The target is an intracellular protease of the PfpI family from Methanosarcina barkeri.

Target sequence: MLQLVVHDFTTLNTYIELPGHRIPVDVSMSDVKAKDYAGLVVPGGRAPEYIRLYDETIKLVQDFFAAGKPVAVICHGLQLLAAAKVLEGYKVTSYPACAPECRLAGADWQSESVIIDKNLVTAQAWPNYPAWLRAFVELLGASISI

Starting minibinder sequence: EFYIKNFKTQKELNKYFNELKKKGTVTKTKDKGVYDLDRKDDDSGKNIKLRLQSFRFKDGTAILSIMLIEAN

Here is the predicted structure of the unmutated complex.
């Protein structure tokens, strides 16, 4: 049992589109409870800029942190965590332009490609994606399968 | 853009992965367990590259991550 991913900034809804490819998601964002999932993945792109405005999204992030569950965040996804006020005392990275926002939220922002600190795995951008996701799933006890 | 798909078993993931192979060309990357799928997007006409990783958990469940890395 793993993860919720939201990229559609116009809704908090149940599907995610890739160019030329529609992938159904299992649940609506508003129906997600942190207690039912082992970890949280927060992707980048434009979605974090908008979904950070919704109380249910903020609460979900806070619940994962309160539970001490693994959280993986990449690129602009740090905007959501900063808004959720969960970054105090964490060593993080992000899309570089988000560094001031991370610092204002109390994080120790570093210019590294991937950072693991406690339950949190952060990465700068899509080239870092394989290492970032691997670090996260290793916190969850998973291993490469194909 | 990025998506993680959950599967109850590795077999179900393998079946889904094989269906993806029918949509384009899958090649191994330098990184173990990381594959690229190259295909043409029907809606835009662009060539797209998706990066795929799969992982298995001890309870037998599995995940497949799908990341758009190129569209041109």
């Amino acid at each position: 049992m793993l993860q919720l991913v939201v990229h559609d900034f116009t809704t908090l809804n149940t599907y995610i589109e890739l160019p030329g490819h529609r992938i159904p998601v299992d649940v609506s964002m508003s129906d997600v409870k942190a207690k039912d999932y082992a970890g949280l993945v927060v992707p980048g792109g434009r979605a974090p800029e908008y979904i950070r405005l919704y109380d249910e999204t903020i609460k979900l992030v806070q619940d994962f942190f309160a539970a001490g569950k693994p959280v993986a965040v990449i690129c602009h996804g740090l905007q959501l965590l900063a808004a959720a006020k969960v970054l105090e005392g964490y060593k993080v990275t992000s899309y570089p332009a988000c560094a001031p926002e991370c610092r204002l939220a109390g994080a120790d922002w570093q210019s590294e490609s991937v950072i693991i600190d406690k339950n949190l795995v952060t990465a700068q951008a899509w080239p870092n994606y394989p290492a970032w996701l691997r670090a996260f799933v290793e916190l969850l006890g998973a291993s490469i399968s194909i | 853009e990025f998506y993680i798909k959950n599967f109850k078993t590795q077999k179900e993931l393998n079946k889904y992965f094989n269906e993806l192979k029918k949509k384009g060309t899958v090649t191994k990357t330098k990184d173990k367990g990381v594959y690229d799928l190259d295909r043409k997007d029907d809606d835009s006409g662009k060539n797209i590259k998706l990066r795929l990783q799969s992982f298995r958990f001890k309870d037998g469940t599995a995940i497949l991550s799908i990341m758009l890395i190129e569209a041109n």

Every structure and effect described here is computed, resting on a model's assessment of the interface rather than on measurement.

## Positions 53 and 65

Gln53→Thr + Ser65→Val sharply decreases predicted affinity relative to the starting design, the initial template. From neighboring binder strands, Gln53 packs against target Pro130 and hydrogen-bonds to its backbone, while Ser65 hydrogen-bonds to target Tyr129. Threonine has less reach and valine lacks a hydroxyl, so both bonds may be lost, although the variant cannot be placed reliably.

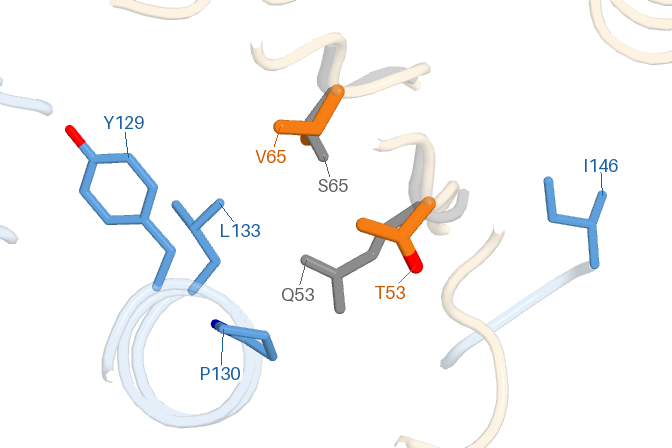
Gln53→Thr + Ser65→Val near Tyr129, Pro130 and Leu133, with old side chains gray, new ones orange and target residues blue. The close-ups each come from a single predicted structure, whose polar contacts are dashed; the text goes by what most predictions agree on, which may be fewer bonds.

## Positions 33 and 54

Gly33→Met + Ser54→Asn ranks worse than the template. Binder loop residue Gly33 grazes target Ile144 and Ile146. Ser54, in strand 4, pairs backbones with target Ser145 and makes further hydrogen bonds to Ser145 and Ile146. Larger side chains may crowd this terminal segment of the target, but the variant's binding mode is uncertain.

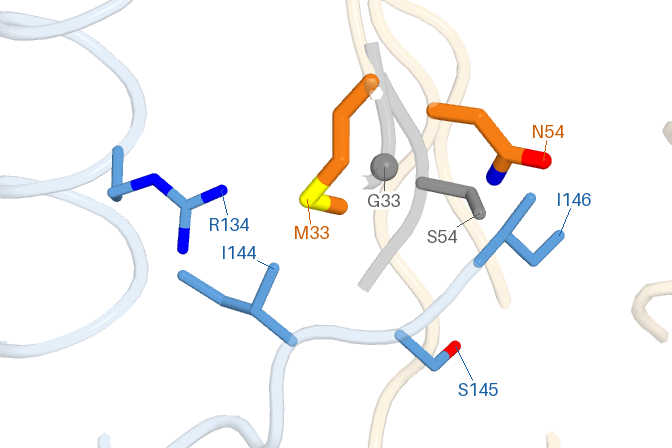
Ser54→Asn + Gly33→Met beside target Ile144, Ser145 and Ile146.

## Position 31

With Asp31→Glu, predicted affinity increases, and the variant becomes the template. The binder's loop aspartate has no consistent contact, whereas glutamate packs against target Pro130 as the binder repositions. The extra methylene plausibly supplies reach while preserving the charge.

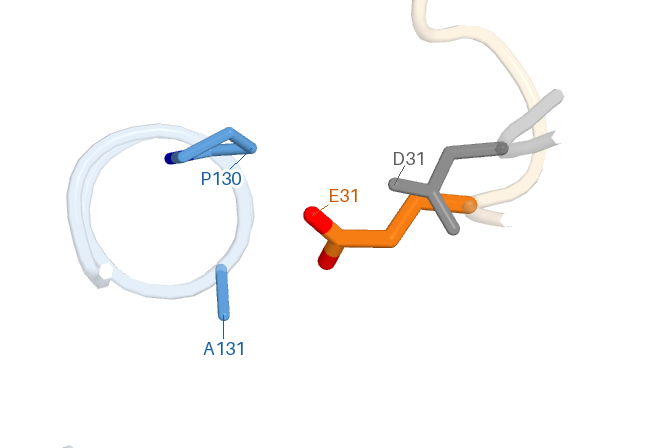
Asp31→Glu beside target Pro130 and Ala131.

## Positions 33 and 56

Gly33→Phe + Arg56→Tyr is far inferior by the score. Binder Phe33 now lies against target residues 144–146, and Tyr56 against target Ser145, but Arg56's backbone pairing with target Ser143 disappears. The binder moves, and its Gln10, Phe17 and Tyr35 lose interactions with target Ser145 or Ile146. The new aromatic packing apparently fails to replace them.

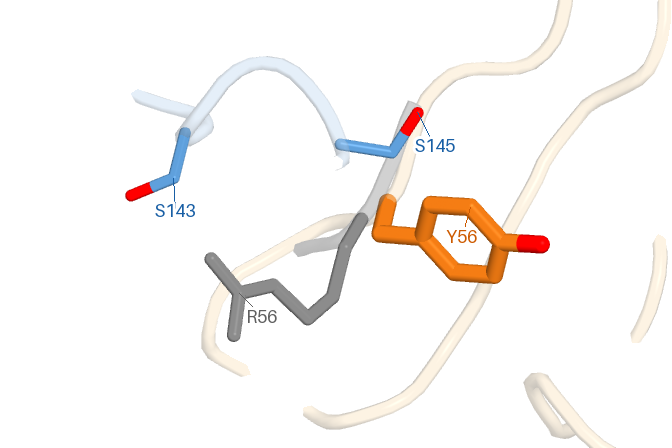
Arg56→Tyr near target Ser143 and Ser145.

## Positions 54 and 59

Ser54→Ile + Asp59→Ile ranks much worse and yields no dependable complex. Binder loop residue Asp59 only brushes target Leu2, so suspicion falls on position 54, where a branched hydrocarbon replaces a small residue closely bonded to target Ser145 and Ile146. The two effects are not separated.

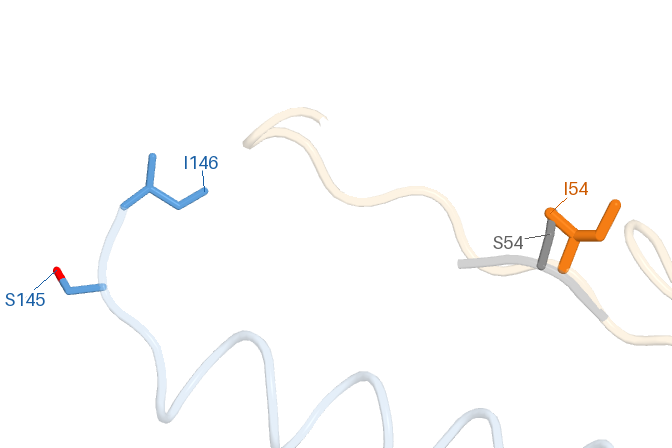
Ser54→Ile beside target Ser145 and Ile146.

## Positions 7 and 51

Predicted affinity decreases steeply with Phe7→Val + Arg51→Lys, and the model settles on no clear arrangement. Binder Phe7, in strand 1, has no persistent target contact, and Arg51, in strand 4, hardly reaches target Pro130. These contacts do not explain the loss; an effect on the binder's own fold is possible.

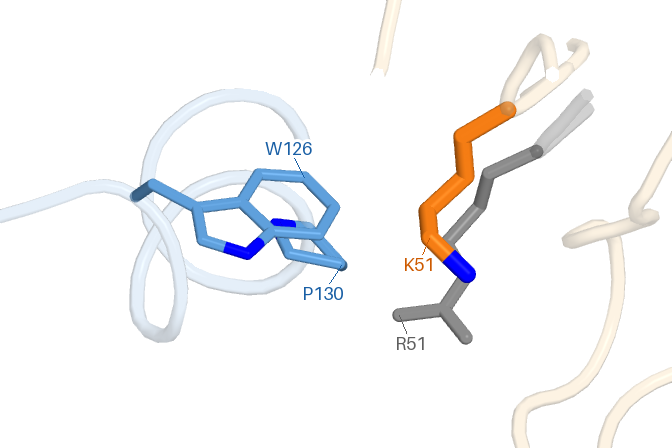
Arg51→Lys near target Trp126 and Pro130.

## Positions 3, 10 and 58

Tyr3→Trp + Gln10→Thr + Lys58→Asn ranks far below the template. Binder Trp3 reaches target Ile23, where Tyr3 has no stable contact in this template. However, Thr10 in the binder's helix lacks glutamine's hydrogen bond to target Ser145, and loop residue Asn58 gives up a faint contact with target Gly141. Binder Phe17 and Tyr35 also release target Ile146, suggesting a loosened hold on the terminus.

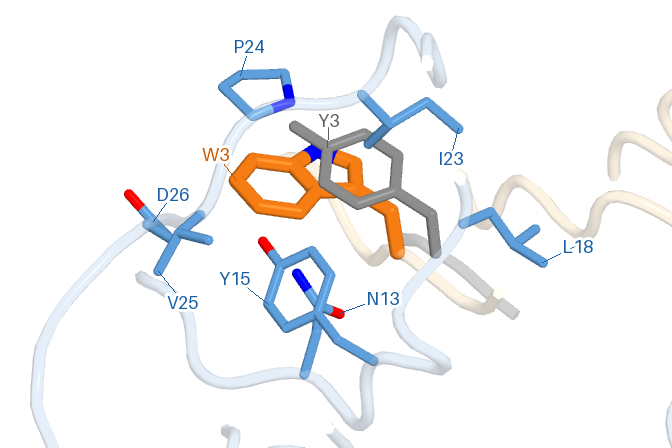
Tyr3→Trp near target Leu18, Ile23 and neighboring residues.

## Position 56

Arg56→Val alone causes a large decrease in predicted affinity. Binder Val56 keeps the backbone pairing with target Ser143 and adds packing against target Ser145, while the binder shifts. No lost contact accounts for the result. Valine generally suits β-strands, but this site may prefer a long, flexible, polar side chain.

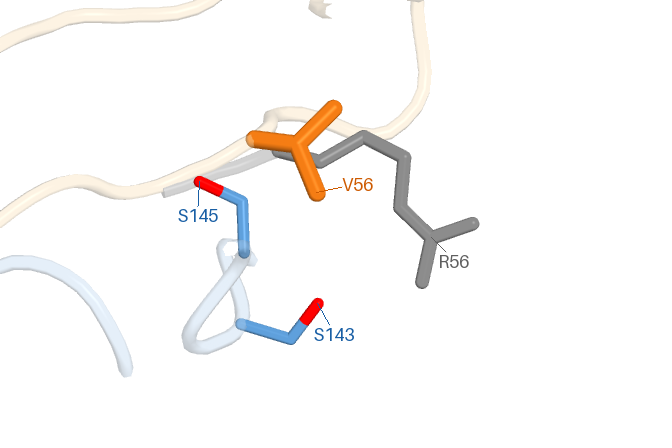
Arg56→Val beside target Ser143 and Ser145.

## Positions 41, 57 and 59

By the score, Asp41→Lys + Phe57→Tyr + Asp59→Phe is greatly inferior, and its placement is unresolved. In the template, binder Asp41 has no lasting contact and Asp59 is peripheral, but Phe57 nestles against target Leu2, Leu140 and Ala142. A hydroxyl may suit that nonpolar patch poorly, though removing two negative charges could also matter.

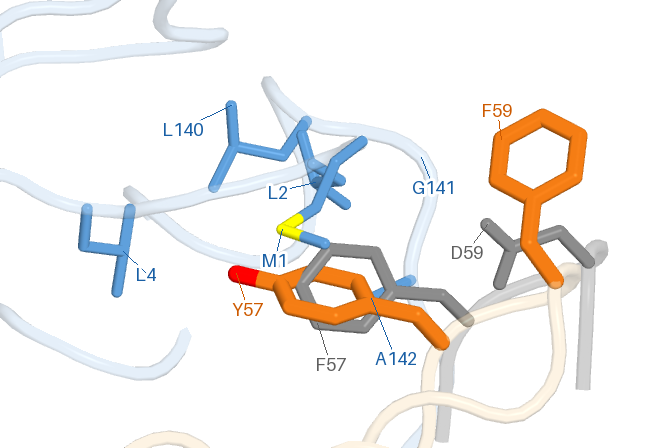
Phe57→Tyr + Asp59→Phe near target Leu2, Leu140, Gly141 and Ala142.

## Position 67

Met67→Ala leaves predicted affinity essentially unchanged, and the template is retained. From binder strand 5, methionine packs against target Trp126 and Tyr129; alanine keeps only the Tyr129 contact. Reaching the tryptophan from here appears to contribute little.

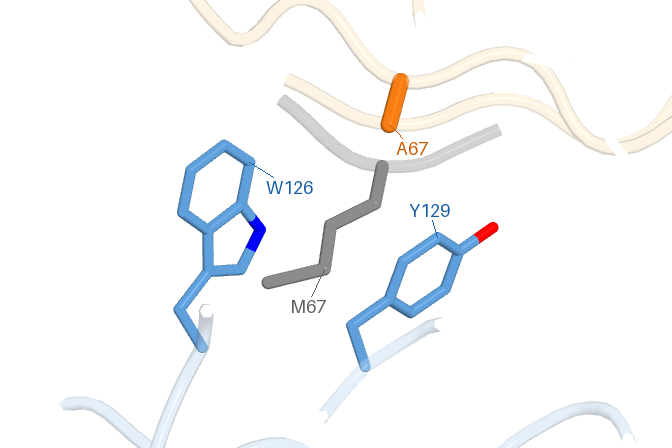
Met67→Ala near target Trp126 and Tyr129.

## Positions 31 and 58

The variant Glu31→Arg + Lys58→His ranks much worse. Although the binder shifts, its Arg31 still packs against target Pro130, and His58, like lysine, skims target Gly141. Contacts therefore offer little explanation. Charge reversal at position 31, in the vicinity of target Arg134, is one possible cause.

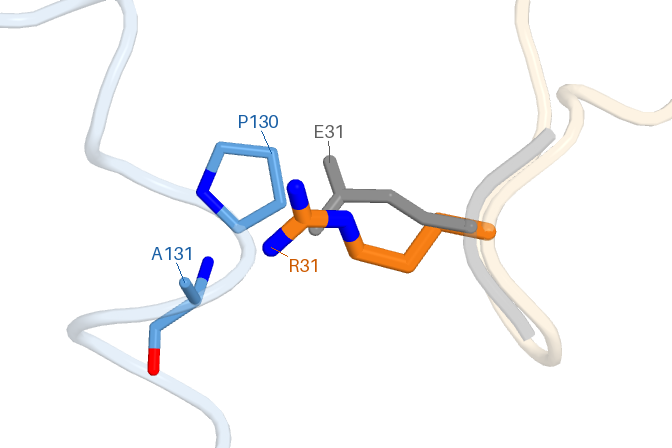
Glu31→Arg beside target Pro130 and Ala131.

## Positions 56 and 58

Arg56→Gln + Lys58→Pro is superior by the score and is adopted as the template. Binder Gln56 preserves the backbone pairing with target Ser143, and Pro58 turns a marginal contact with target Gly141 into packing. Binder Ser54 loses its hydrogen bond to target Ile146 as the complex adjusts. Proline may stiffen the loop after strand 4, but neither substitution can be credited separately.

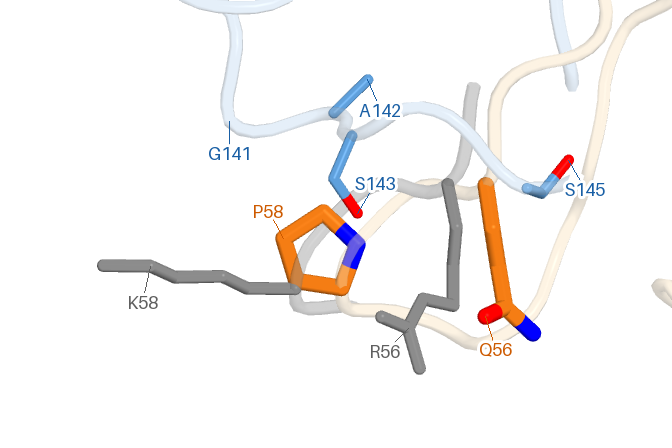
Arg56→Gln + Lys58→Pro along target Gly141, Ala142, Ser143 and Ser145.

## Positions 53, 57 and 62

For Gln53→Glu + Phe57→Tyr + Ala62→Gln, predicted affinity decreases greatly. Binder Glu53 trades glutamine's interactions with target Pro130 for a salt bridge to target Arg134. Tyr57 leaves target Leu2 and Val137, touches target Phe9 and hydrogen-bonds to the backbone of target Leu140. Gln62, in strand 5, newly brushes target Ser145. Meanwhile binder Gln10, Phe17 and Lys32 lose contacts with target residues 144–146, so the new polar bonds seem to come with a poorer overall fit.

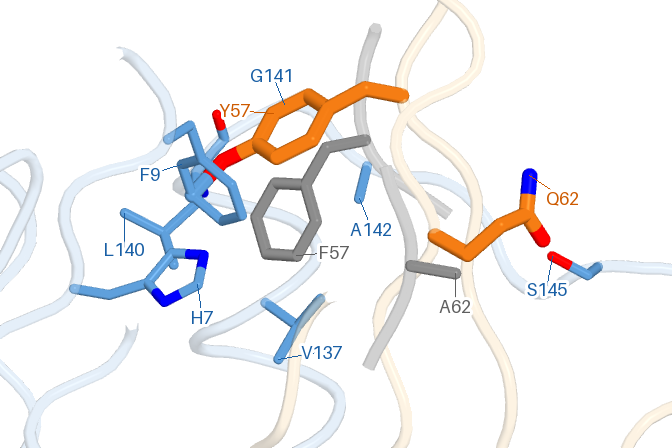
Phe57→Tyr + Ala62→Gln near target Phe9, Val137, Leu140 and Ser145.

## Positions 2 and 55

Phe2→Leu + Phe55→Trp ranks far worse. Binder Leu2 keeps target Tyr129 and adds target Ile16. Trp55 retains phenylalanine's contacts with target Leu133, Arg134, Val137, Ser143 and Ile144, and adds Ala142. Yet the binder moves, and its Ser54 exchanges one hydrogen bond to target Ser145 for one to Ile146. The indole may be too large, although position 2 could share responsibility.

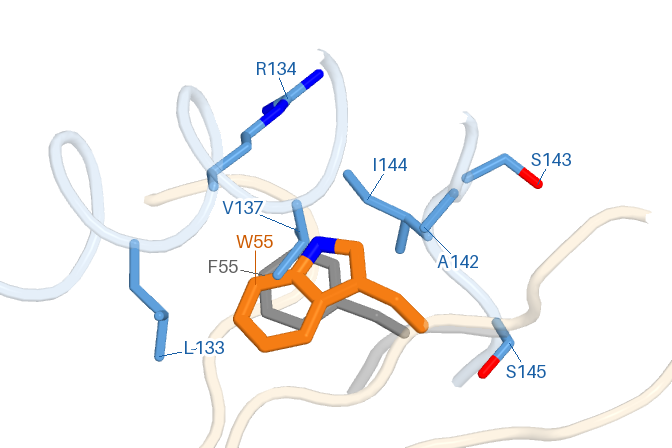
Phe55→Trp among target Leu133, Arg134, Val137 and Ile144.

## Position 55

Phe55→Leu is far inferior by the score, with no credible docking arrangement. Binder Phe55 sits between the target helix bearing Leu133 and Val137 and the terminal segment bearing Ile144. Leucine is also hydrophobic, so this isolated substitution suggests that the site needs the phenyl ring's size and flat shape.

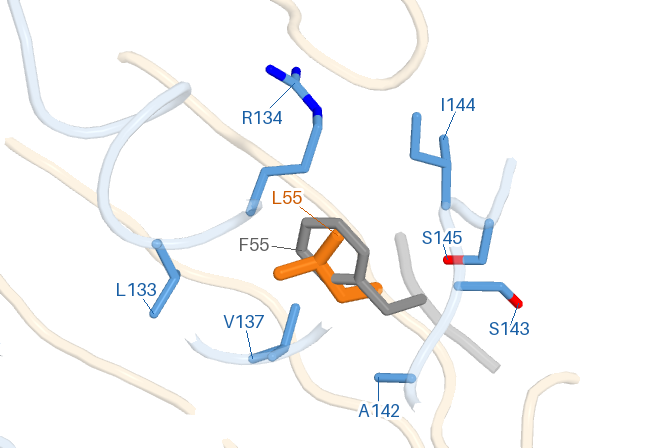
Phe55→Leu among target Leu133, Arg134, Val137 and Ile144.

## Positions 13 and 31

A large decrease in predicted affinity follows Leu13→Gly + Glu31→Ile. Binder Ile31 packs against target Pro130, which Glu31 only grazes in this template, so that contact alone does not ensure a gain. Gly13 loses leucine's slight contact with target Ile146 and may destabilize the binder's helix. Binder Lys32, Ser54 and Phe55 also shed interactions with target residues 143–145.

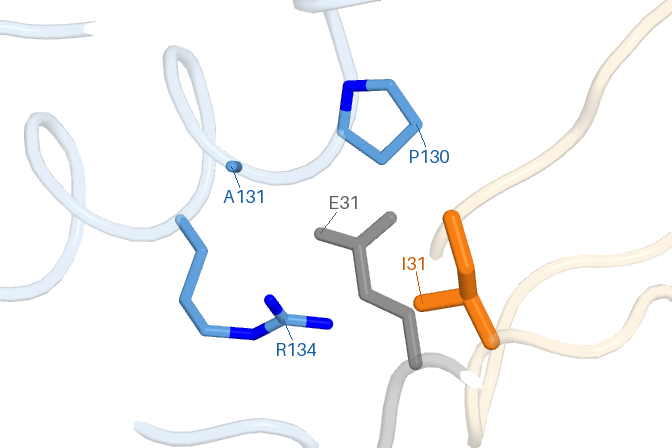
Glu31→Ile near target Pro130, Ala131 and Arg134.

## Position 3

Tyr3→Arg ranks about level with the template and is not carried forward. Binder Tyr3 has no regular partner here, and arginine merely brushes target Leu18. A shift brings binder Lys32 near the like-charged target Arg134, without an evident net penalty.

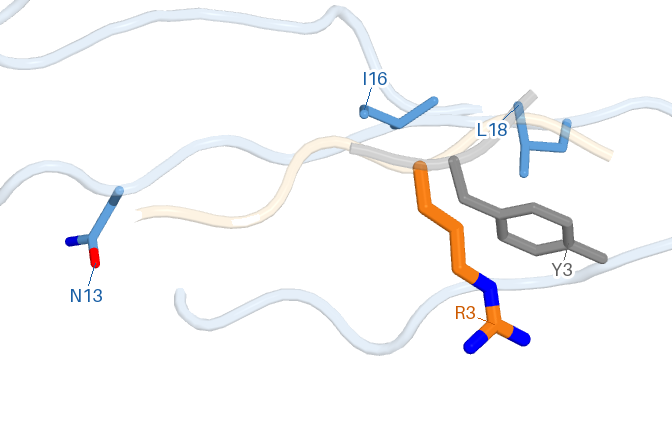
Tyr3→Arg near target Asn13, Ile16 and Leu18.

## Positions 6, 32 and 54

Asn6→Pro + Lys32→Gln + Ser54→Gly increases predicted affinity and replaces the template. Binder position 6 remains without a steady contact. Gln32 packs against target Ile144 as lysine does, without a positive charge. Gly54 gives up serine's side-chain bond to target Ser145 and its packing on Ile146, but keeps the backbone bonds. Binder Gln10 gains a hydrogen bond to the backbone of target Ser145, while Met67 leaves target Trp126. Extra room at position 54 may help, though the three effects are not separable.

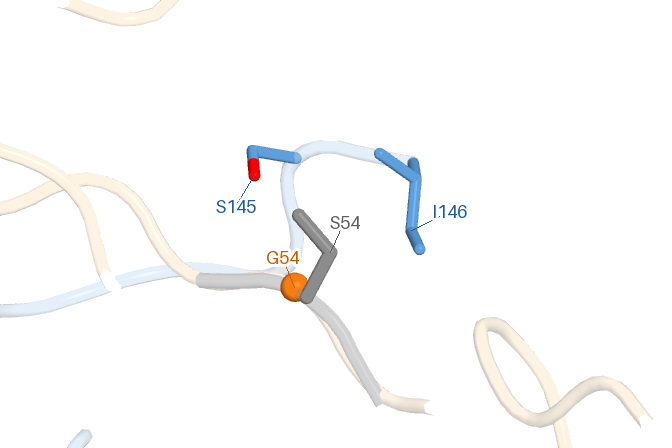
Ser54→Gly beside target Ser145 and Ile146.

## What the predictions favor

The best design carries Asn6→Pro + Asp31→Glu + Lys32→Gln + Ser54→Gly + Arg56→Gln + Lys58→Pro. It ranks far better than the starting design, and its interface is modelled with confidence.

Final sequence: EFYIKPFKTQKELNKYFNELKKKGTVTKTKEQGVYDLDRKDDDSGKNIKLRLQGFQFPDGTAILSIMLIEAN

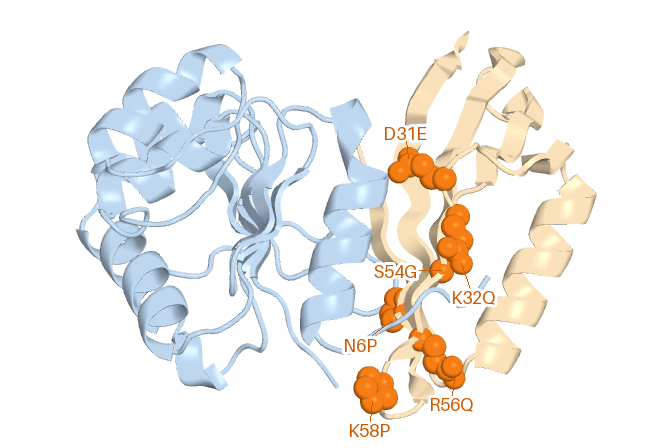
The final complex, with the target pale blue, the binder pale orange and side chains that differ from the start shown as orange spheres.

The predictions favor a binder strand that pairs with the target's terminal segment, from position 54 to target Ser145 and from position 56 to target Ser143. Phenylalanine is preferred at binder position 55, against target Leu133, Val137 and Ile144, and at 57, against target Leu2, Leu140 and Ala142. The best-ranked combination has glycine at 54, flexible polar glutamines at 32 and 56, proline at 58 and glutamate at 31.

Around this strand, the favored designs retain binder Gln10 for hydrogen bonding to target Ser145, Phe17 and Tyr35 for packing on target Ile146, Gln53 against target Pro130, and Phe2 and Ser65 against target Tyr129. Binder positions 3 and 67 appear more tolerant.

The predictions disfavor leucine at binder position 55 and valine at 56. On the weaker evidence of combined substitutions, they also disfavor bulk at 33 and 54, tryptophan at 55, tyrosine at 56 or 57, and arginine or isoleucine at 31. New contacts are a poor trade when they come with a looser hold on target residues 143–146.